# Mutating a nanobody against a Bacteroidota adhesin

The nanobody covers a patch of strands and adjoining loops on a Bacteroidota adhesin. This surface is rich in arginine and lysine, while the loops also offer tryptophan, proline and polar amides.

Target sequence: MSIRDRKTLKSLFKNGSLPTESNFEDIIDSSINKIDDGLSKSMEDGLMLSPIGDAKKVLSIFYKITDSDPEWSINLEEKKVKESLNRQLSFTHEGLKKPLLTLTNEGKVGINNDQPQTTLDVDGFVGSKGRLGTAAEKSTAPADGKWHTIVGGLNHCNVFEVIARTGIHKSGKHALIHAIASSAYGNSHHRIKRLNTRFSLWRPIKIKLRWVGTTYNYALQIRTTQNLGKGVKIKYFITQLWNDEEMGIPEHYMKTK

Starting nanobody: QVQLVESGGGMVQPGGSLRLSCAASGFSIKDYDMSWVRRAPGKGPEWVSTIDNDDGDKSYADSVKGRFTISRDNAKNTLYLQMNSLKPEDTALYYCATDNEERPDTYKHWGQGTQVTVSS

Predicted structure:
Amino acid sequence: MSIRDRKTLKSLFKNGSLPTESNFEDIIDSSINKIDDGLSKSMEDGLMLSPIGDAKKVLSIFYKITDSDPEWSINLEEKKVKESLNRQLSFTHEGLKKPLLTLTNEGKVGINNDQPQTTLDVDGFVGSKGRLGTAAEKSTAPADGKWHTIVGGLNHCNVFEVIARTGIHKSGKHALIHAIASSAYGNSHHRIKRLNTRFSLWRPIKIKLRWVGTTYNYALQIRTTQNLGKGVKIKYFITQLWNDEEMGIPEHYMKTK
Amino acid sequence: QVQLVESGGGMVQPGGSLRLSCAASGFSIKDYDMSWVRRAPGKGPEWVSTIDNDDGDKSYADSVKGRFTISRDNAKNTLYLQMNSLKPEDTALYYCATDNEERPDTYKHWGQGTQVTVSS
């Protein structure tokens, strides 16, 4: 039994031919079958693909179809990661030791990393034109000289990077701040290290930051040193630099029974 | 009882020097931006200099840059203004003041002021 090209198959069934069981087997074996081949289409799901048997490859891309091995592959596999079974969709290249891209059923993406520990886990350098921090729920506060909360409801240890700017168009009054704010719980030894850039033709305007609150419920606040007028805003971007999932309320406060 | 008391004013010849002091009680000056403000005869308040409580950054009005130096001693809870190369137009009543976070563009606490007179 053989897989035949179309020209050969047509020649087996020309007028005057007496097709044999083997000739029909050749047609069947040369066709893709929706049940056997892990390839189908439906209106709801579009193109449907699954691995067959113990295989992991779902789609293979050959540089030449006559090559013995694919250059690129898309794989669906189960992988033991520590103590749990993890399903992964991966993109592999014959020349690479690790998958270039890994997507996990836990919602994580690995670049050159088949065991991502964070939402995007890159084993390498990331090049980008820019980076904007989106850790805050809002991106503006009034530039009215009063304190406004920019990150609140904080517990544990936190580190934030803050970029903030304010100013009035054509007024000669502008301020820009880049700061790193860190705190080991609230109402404790904490620090804000900042770089200030200002432009003013008169009294200088500054953007200021502070920590406020209690040990287990604290906040980072922002203000301008002057009221810049109704409708003028501080625009800010905040990046969270530390995720403290393991540091909680000390055990002696948590001990009950 | 919050209190600011200025001292060190007096009469001086043009080109002379004075050092103003502002002693604070009832609060710590390290917690506030501290400013010197002056009022010349027949004029409103004029900002002179500020020292930032967070980073110690110093700023000056253009009319006094290079001649005046603001400083503070947090251990003594005292603000200073070193005034060099004094001019007749520096004649004024000099106050120290704290930033007002509750009413922006105002000062929360003021001293009584110390008179500086530069006679030609």

Numbering is sequential along each chain, not an antibody scheme, and every residue numbered above 120 belongs to the target. Initially, the binder's CDR2 aspartates face target R194, R198, K206 and K208, framework W47 lies against R203 and P204, and CDR3 reaches R223, Q226 and N227. All structures and binding effects here are computed and would need confirming by experiment.

## 1. D54K + D57W

Binder D54 forms salt bridges with target R194 and K208, and D57 with R198 and K206. This mutant is predicted to impair binding, so the starting design remains the baseline. No reliable placement emerges, plausibly because two acids are lost and a lysine is added among positive charges.

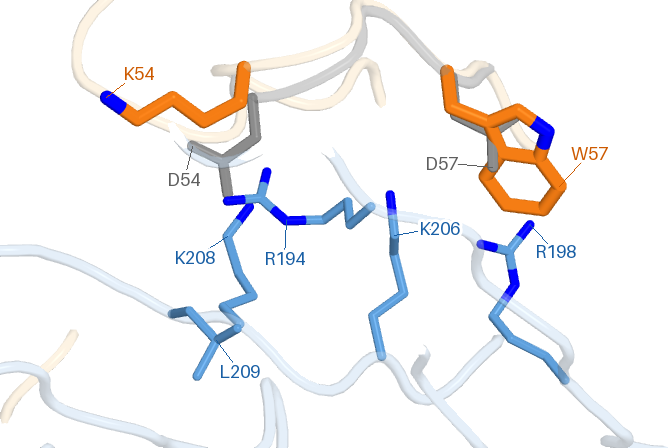
D54K + D57W overlaid on the earlier pose near R194, R198, K206 and K208, with old side chains gray, new ones orange and target residues blue. The close-ups each come from a single predicted structure, whose polar contacts are dashed; the text follows the consensus of the predictions, so the two can differ.

## 2. D52Y + S59D

In CDR2, D52 pairs with K206 and K208, while S59 only grazes P204. Predicted binding is greatly improved, and both mutations enter the baseline.

Y52 rests against K206, and D59 lies against P204 while forming a salt bridge with R198. D54 moves its salt bridge from K208 to K206, still touching K208. The gain may come from the new charge pair, the aromatic ring against lysine's aliphatic stem, or both.

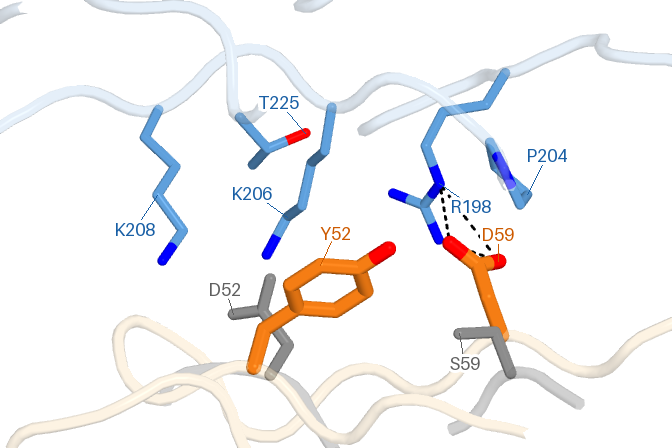
D52Y + S59D with target R198, P204, K206, K208 and T225.

## 3. D33Q + S35W

In CDR1, D33 makes a salt bridge with K208, and S35 scarcely reaches R203. The pair is computed to be strongly unfavorable and is dropped. The binding geometry becomes uncertain. Glutamine lacks the charge that complements K208, and tryptophan may be too bulky for a serine's space.

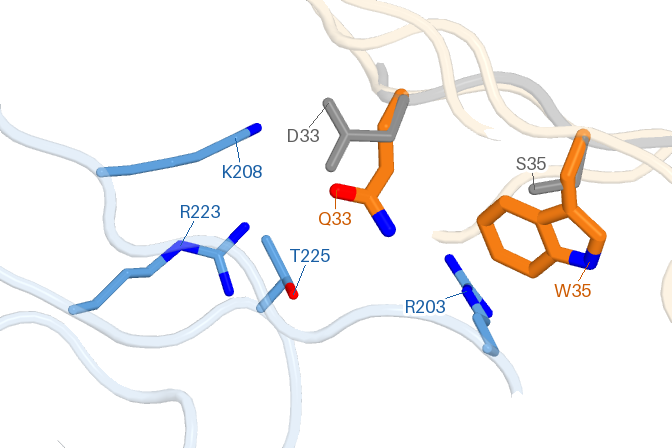
D33Q + S35W overlaid on the earlier pose near R203, K208 and R223.

## 4. Y52D + N53D

Y52 leans on K206, and N53 hydrogen-bonds to K208. Predicted binding is sharply reduced, leaving the baseline as it is. There is no dependable pose to inspect, but four consecutive aspartates at 52–55 might repel one another or be costly to desolvate, even beside lysines.

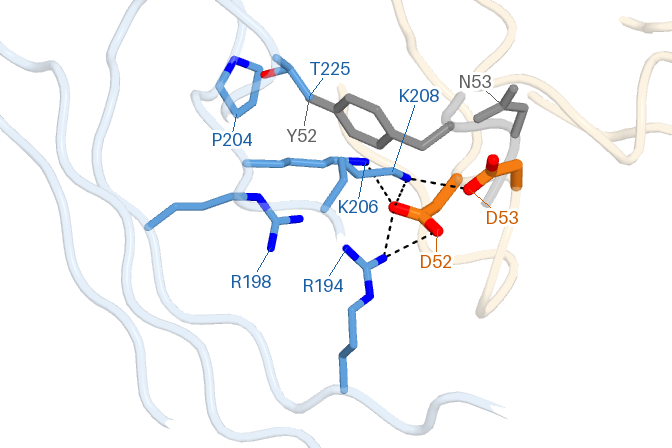
Y52D + N53D with target R194, K206 and K208.

## 5. D55Y + E101T

D55 forms a salt bridge with K206, as CDR3's E101 does with R223. These mutations are predicted to impair binding severely, and neither is kept.

The nanobody shifts: Y55 meets H190 and R210 and hydrogen-bonds to the W211 backbone, while the T101 backbone bonds to N227. Meanwhile, the D33–K208, N53–K208 and D54–K206 links disappear. The new contacts apparently cannot repay the loss of this network around the lysines.

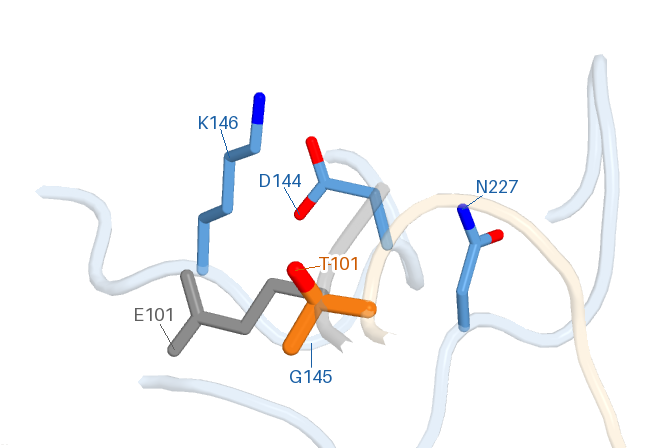
E101T near D144, G145 and N227, with the old binder overlaid on the new pose.

## 6. D33E + Y107N

D33 pairs with K208, and Y107 in CDR3 hydrogen-bonds to R203. The computed effect is strongly unfavorable, so the baseline stands. The mutant cannot be placed with confidence. Glutamate preserves charge but adds length, and asparagine is much shorter than tyrosine, so reach could matter at either site.

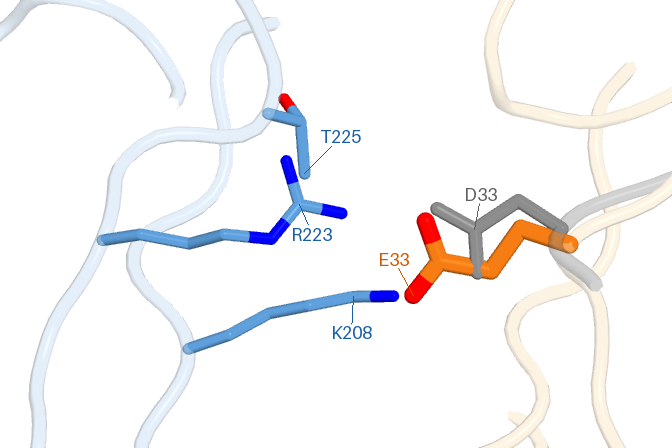
D33E overlaid on the earlier pose near K208, R223 and T225.

## 7. Y52Q + D55F

Both old residues engage K206, Y52 through packing and D55 through charge. Predicted binding is greatly reduced, and the mutant is discarded. Its contacts are unresolved, but removing two partners of one lysine is a plausible cause.

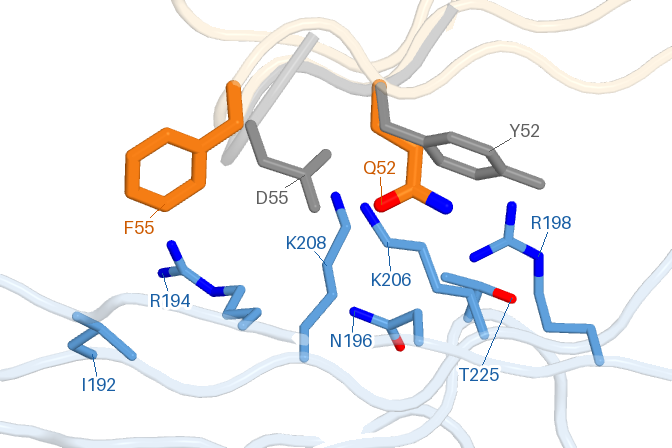
Y52Q + D55F overlaid on the earlier pose near R194, N196 and K206.

## 8. G56D + D59S

G56 has no consistent target contact, whereas D59 pairs with R198 and touches P204. This combination is computed to be unfavorable and is not carried forward.

S59 retains the P204 contact without the salt bridge, and D56 finds no steady partner. Net charge is unchanged, suggesting that an acid's location matters, although losing glycine's flexibility could also contribute.

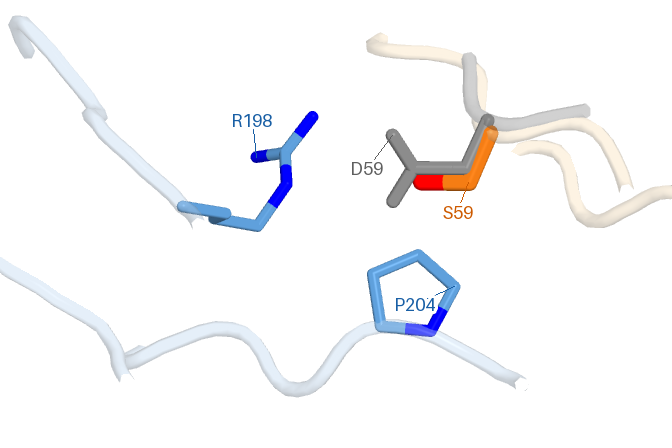
D59S beside target R198 and P204.

## 9. T50Q + P104L

T50 in CDR2 makes only glancing contact with R203, and P104 in CDR3 sits against G145. The mutant is predicted to improve binding and becomes the baseline.

Q50 hydrogen-bonds to R203, while L104 nestles against K173 and Q226. The backbones of binder N100 and R103 now bond to Q226, and E101 makes a backbone-to-backbone bond with N227. In exchange, E101 loses R223, and D105 loses its bond to the N227 backbone. Glutamine's reach may help, and replacing proline may let CDR3 settle differently, but their contributions cannot be separated.

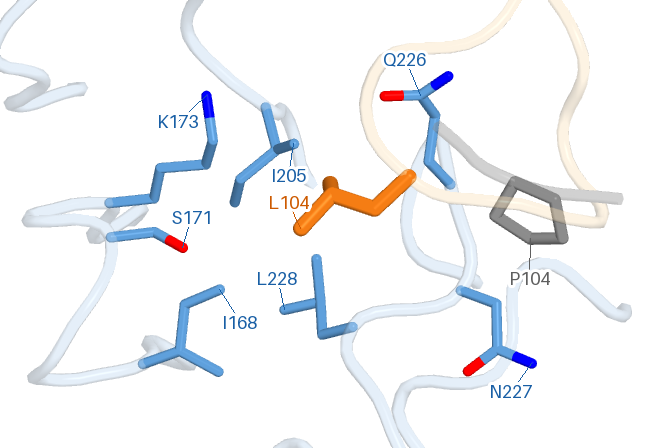
P104L near K173, Q226 and N227, with the old binder overlaid on the new pose.

## 10. D33T + D59K

D33 pairs with K208, and D59 with R198 while touching P204. Predicted binding is much reduced, so both aspartates stay. No trustworthy pose results. Threonine probably forfeits one salt bridge, while lysine turns the other attraction into repulsion.

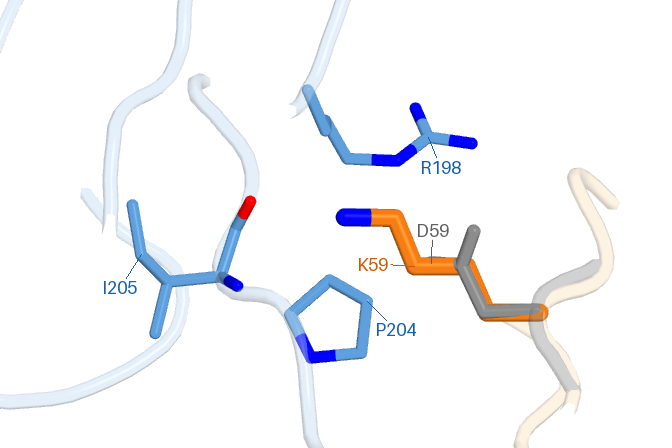
D59K overlaid on the earlier pose near R198, P204 and I205.

## 11. D57N + D105E

D57 forms a salt bridge with R198. D105 pairs with K173, touches W202 and bonds through its backbone to Q226. Although chemically conservative, the mutations are computed to be highly unfavorable and are dropped. Placement is uncertain; neutralizing D57 or lengthening the well-connected D105 could be responsible.

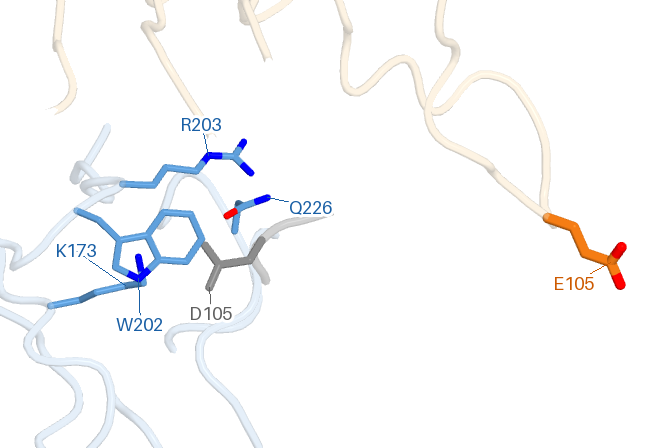
D105E overlaid on the earlier pose near K173, W202 and Q226.

## 12. N53W + K58Q

N53 hydrogen-bonds to K208, while K58 just brushes R198. This mutant is predicted to impair binding greatly, and the baseline holds. No reliable contacts are available to explain it, though tryptophan may crowd a site that accommodates a small amide.

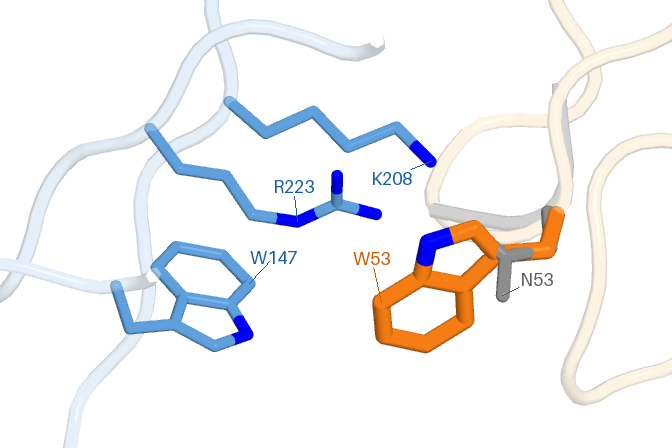
N53W overlaid on the earlier pose near W147, K208 and R223.

## 13. D59F + L104Y

D59 engages R198 and P204, and L104 lies against K173 and Q226. The two aromatics are computed to be very unfavorable, and neither is retained. The complex is poorly defined. Phenylalanine cannot replace the salt bridge, and tyrosine may not fit leucine's niche.

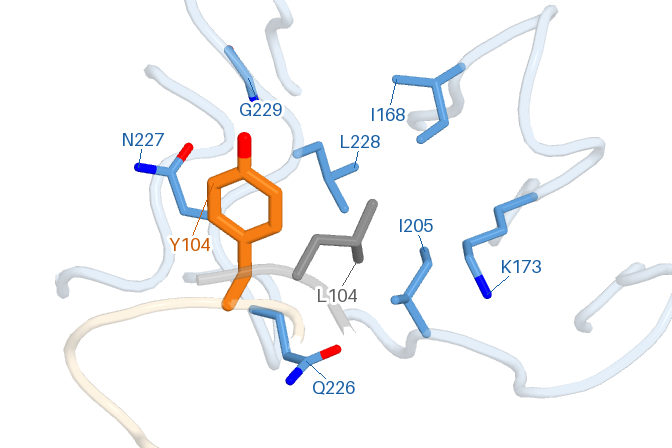
L104Y overlaid on the earlier pose near I168, K173 and Q226.

## 14. Y52D + D99W

Y52 contacts K206 and T225, and CDR3's D99 forms a salt bridge with R203. Predicted binding is steeply reduced, so the baseline is kept.

D52 pairs with R194, K206 and K208, and W99 lies against R203 and Q226. D54 and D55 lose their bridges to K206, as D54 switches to K208 and D59 picks up K206. The added acid may largely displace its neighbors from their partners, while W99 gives up a charge pair.

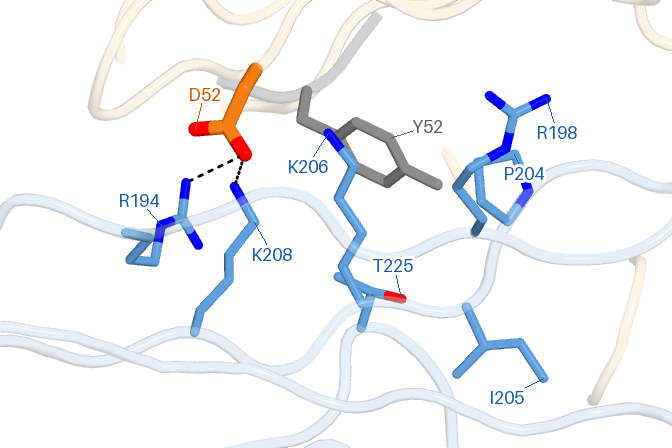
Y52D with target R194, K206, K208 and T225.

## What this target wants from a binder

The best design carries T50Q + D52Y + S59D + P104L. Its predicted binding is greatly improved over the start, with moderate confidence in the modelled interface.

Final nanobody: QVQLVESGGGMVQPGGSLRLSCAASGFSIKDYDMSWVRRAPGKGPEWVSQIYNDDGDKDYADSVKGRFTISRDNAKNTLYLQMNSLKPEDTALYYCATDNEERLDTYKHWGQGTQVTVSS

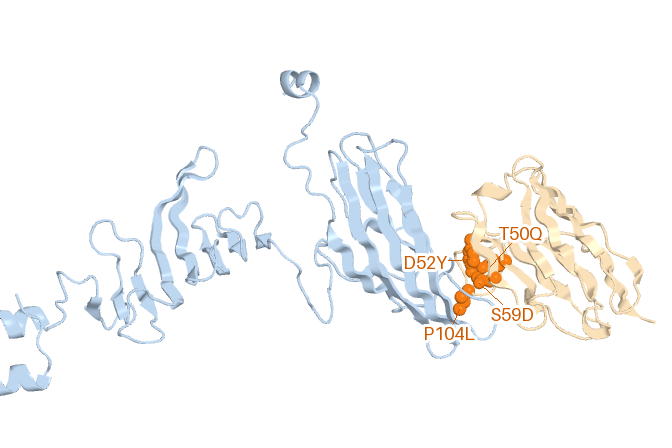
The final complex, with the target pale blue, the binder pale orange and mutated side chains as orange spheres.

The predictions favor well-placed aspartates on the binder: D33 for K208, D54 and D55 around K206, D57 and D59 for R198, D99 for R203, and D105 for K173. Alongside these, they favor amides at 50 and 53 for hydrogen bonding, aromatic packing from W47, Y52 and Y107, and leucine at 104, with the CDR3 backbone bonded to Q226 and N227.

They disfavor neutralizing or reversing paired acids, returning to aspartate at 52, and putting bulky aromatics at 35, 53, 55, 59 or 99. Even aspartate-to-glutamate swaps deserve caution. Because every mutant changes two residues, each single-position preference remains an inference.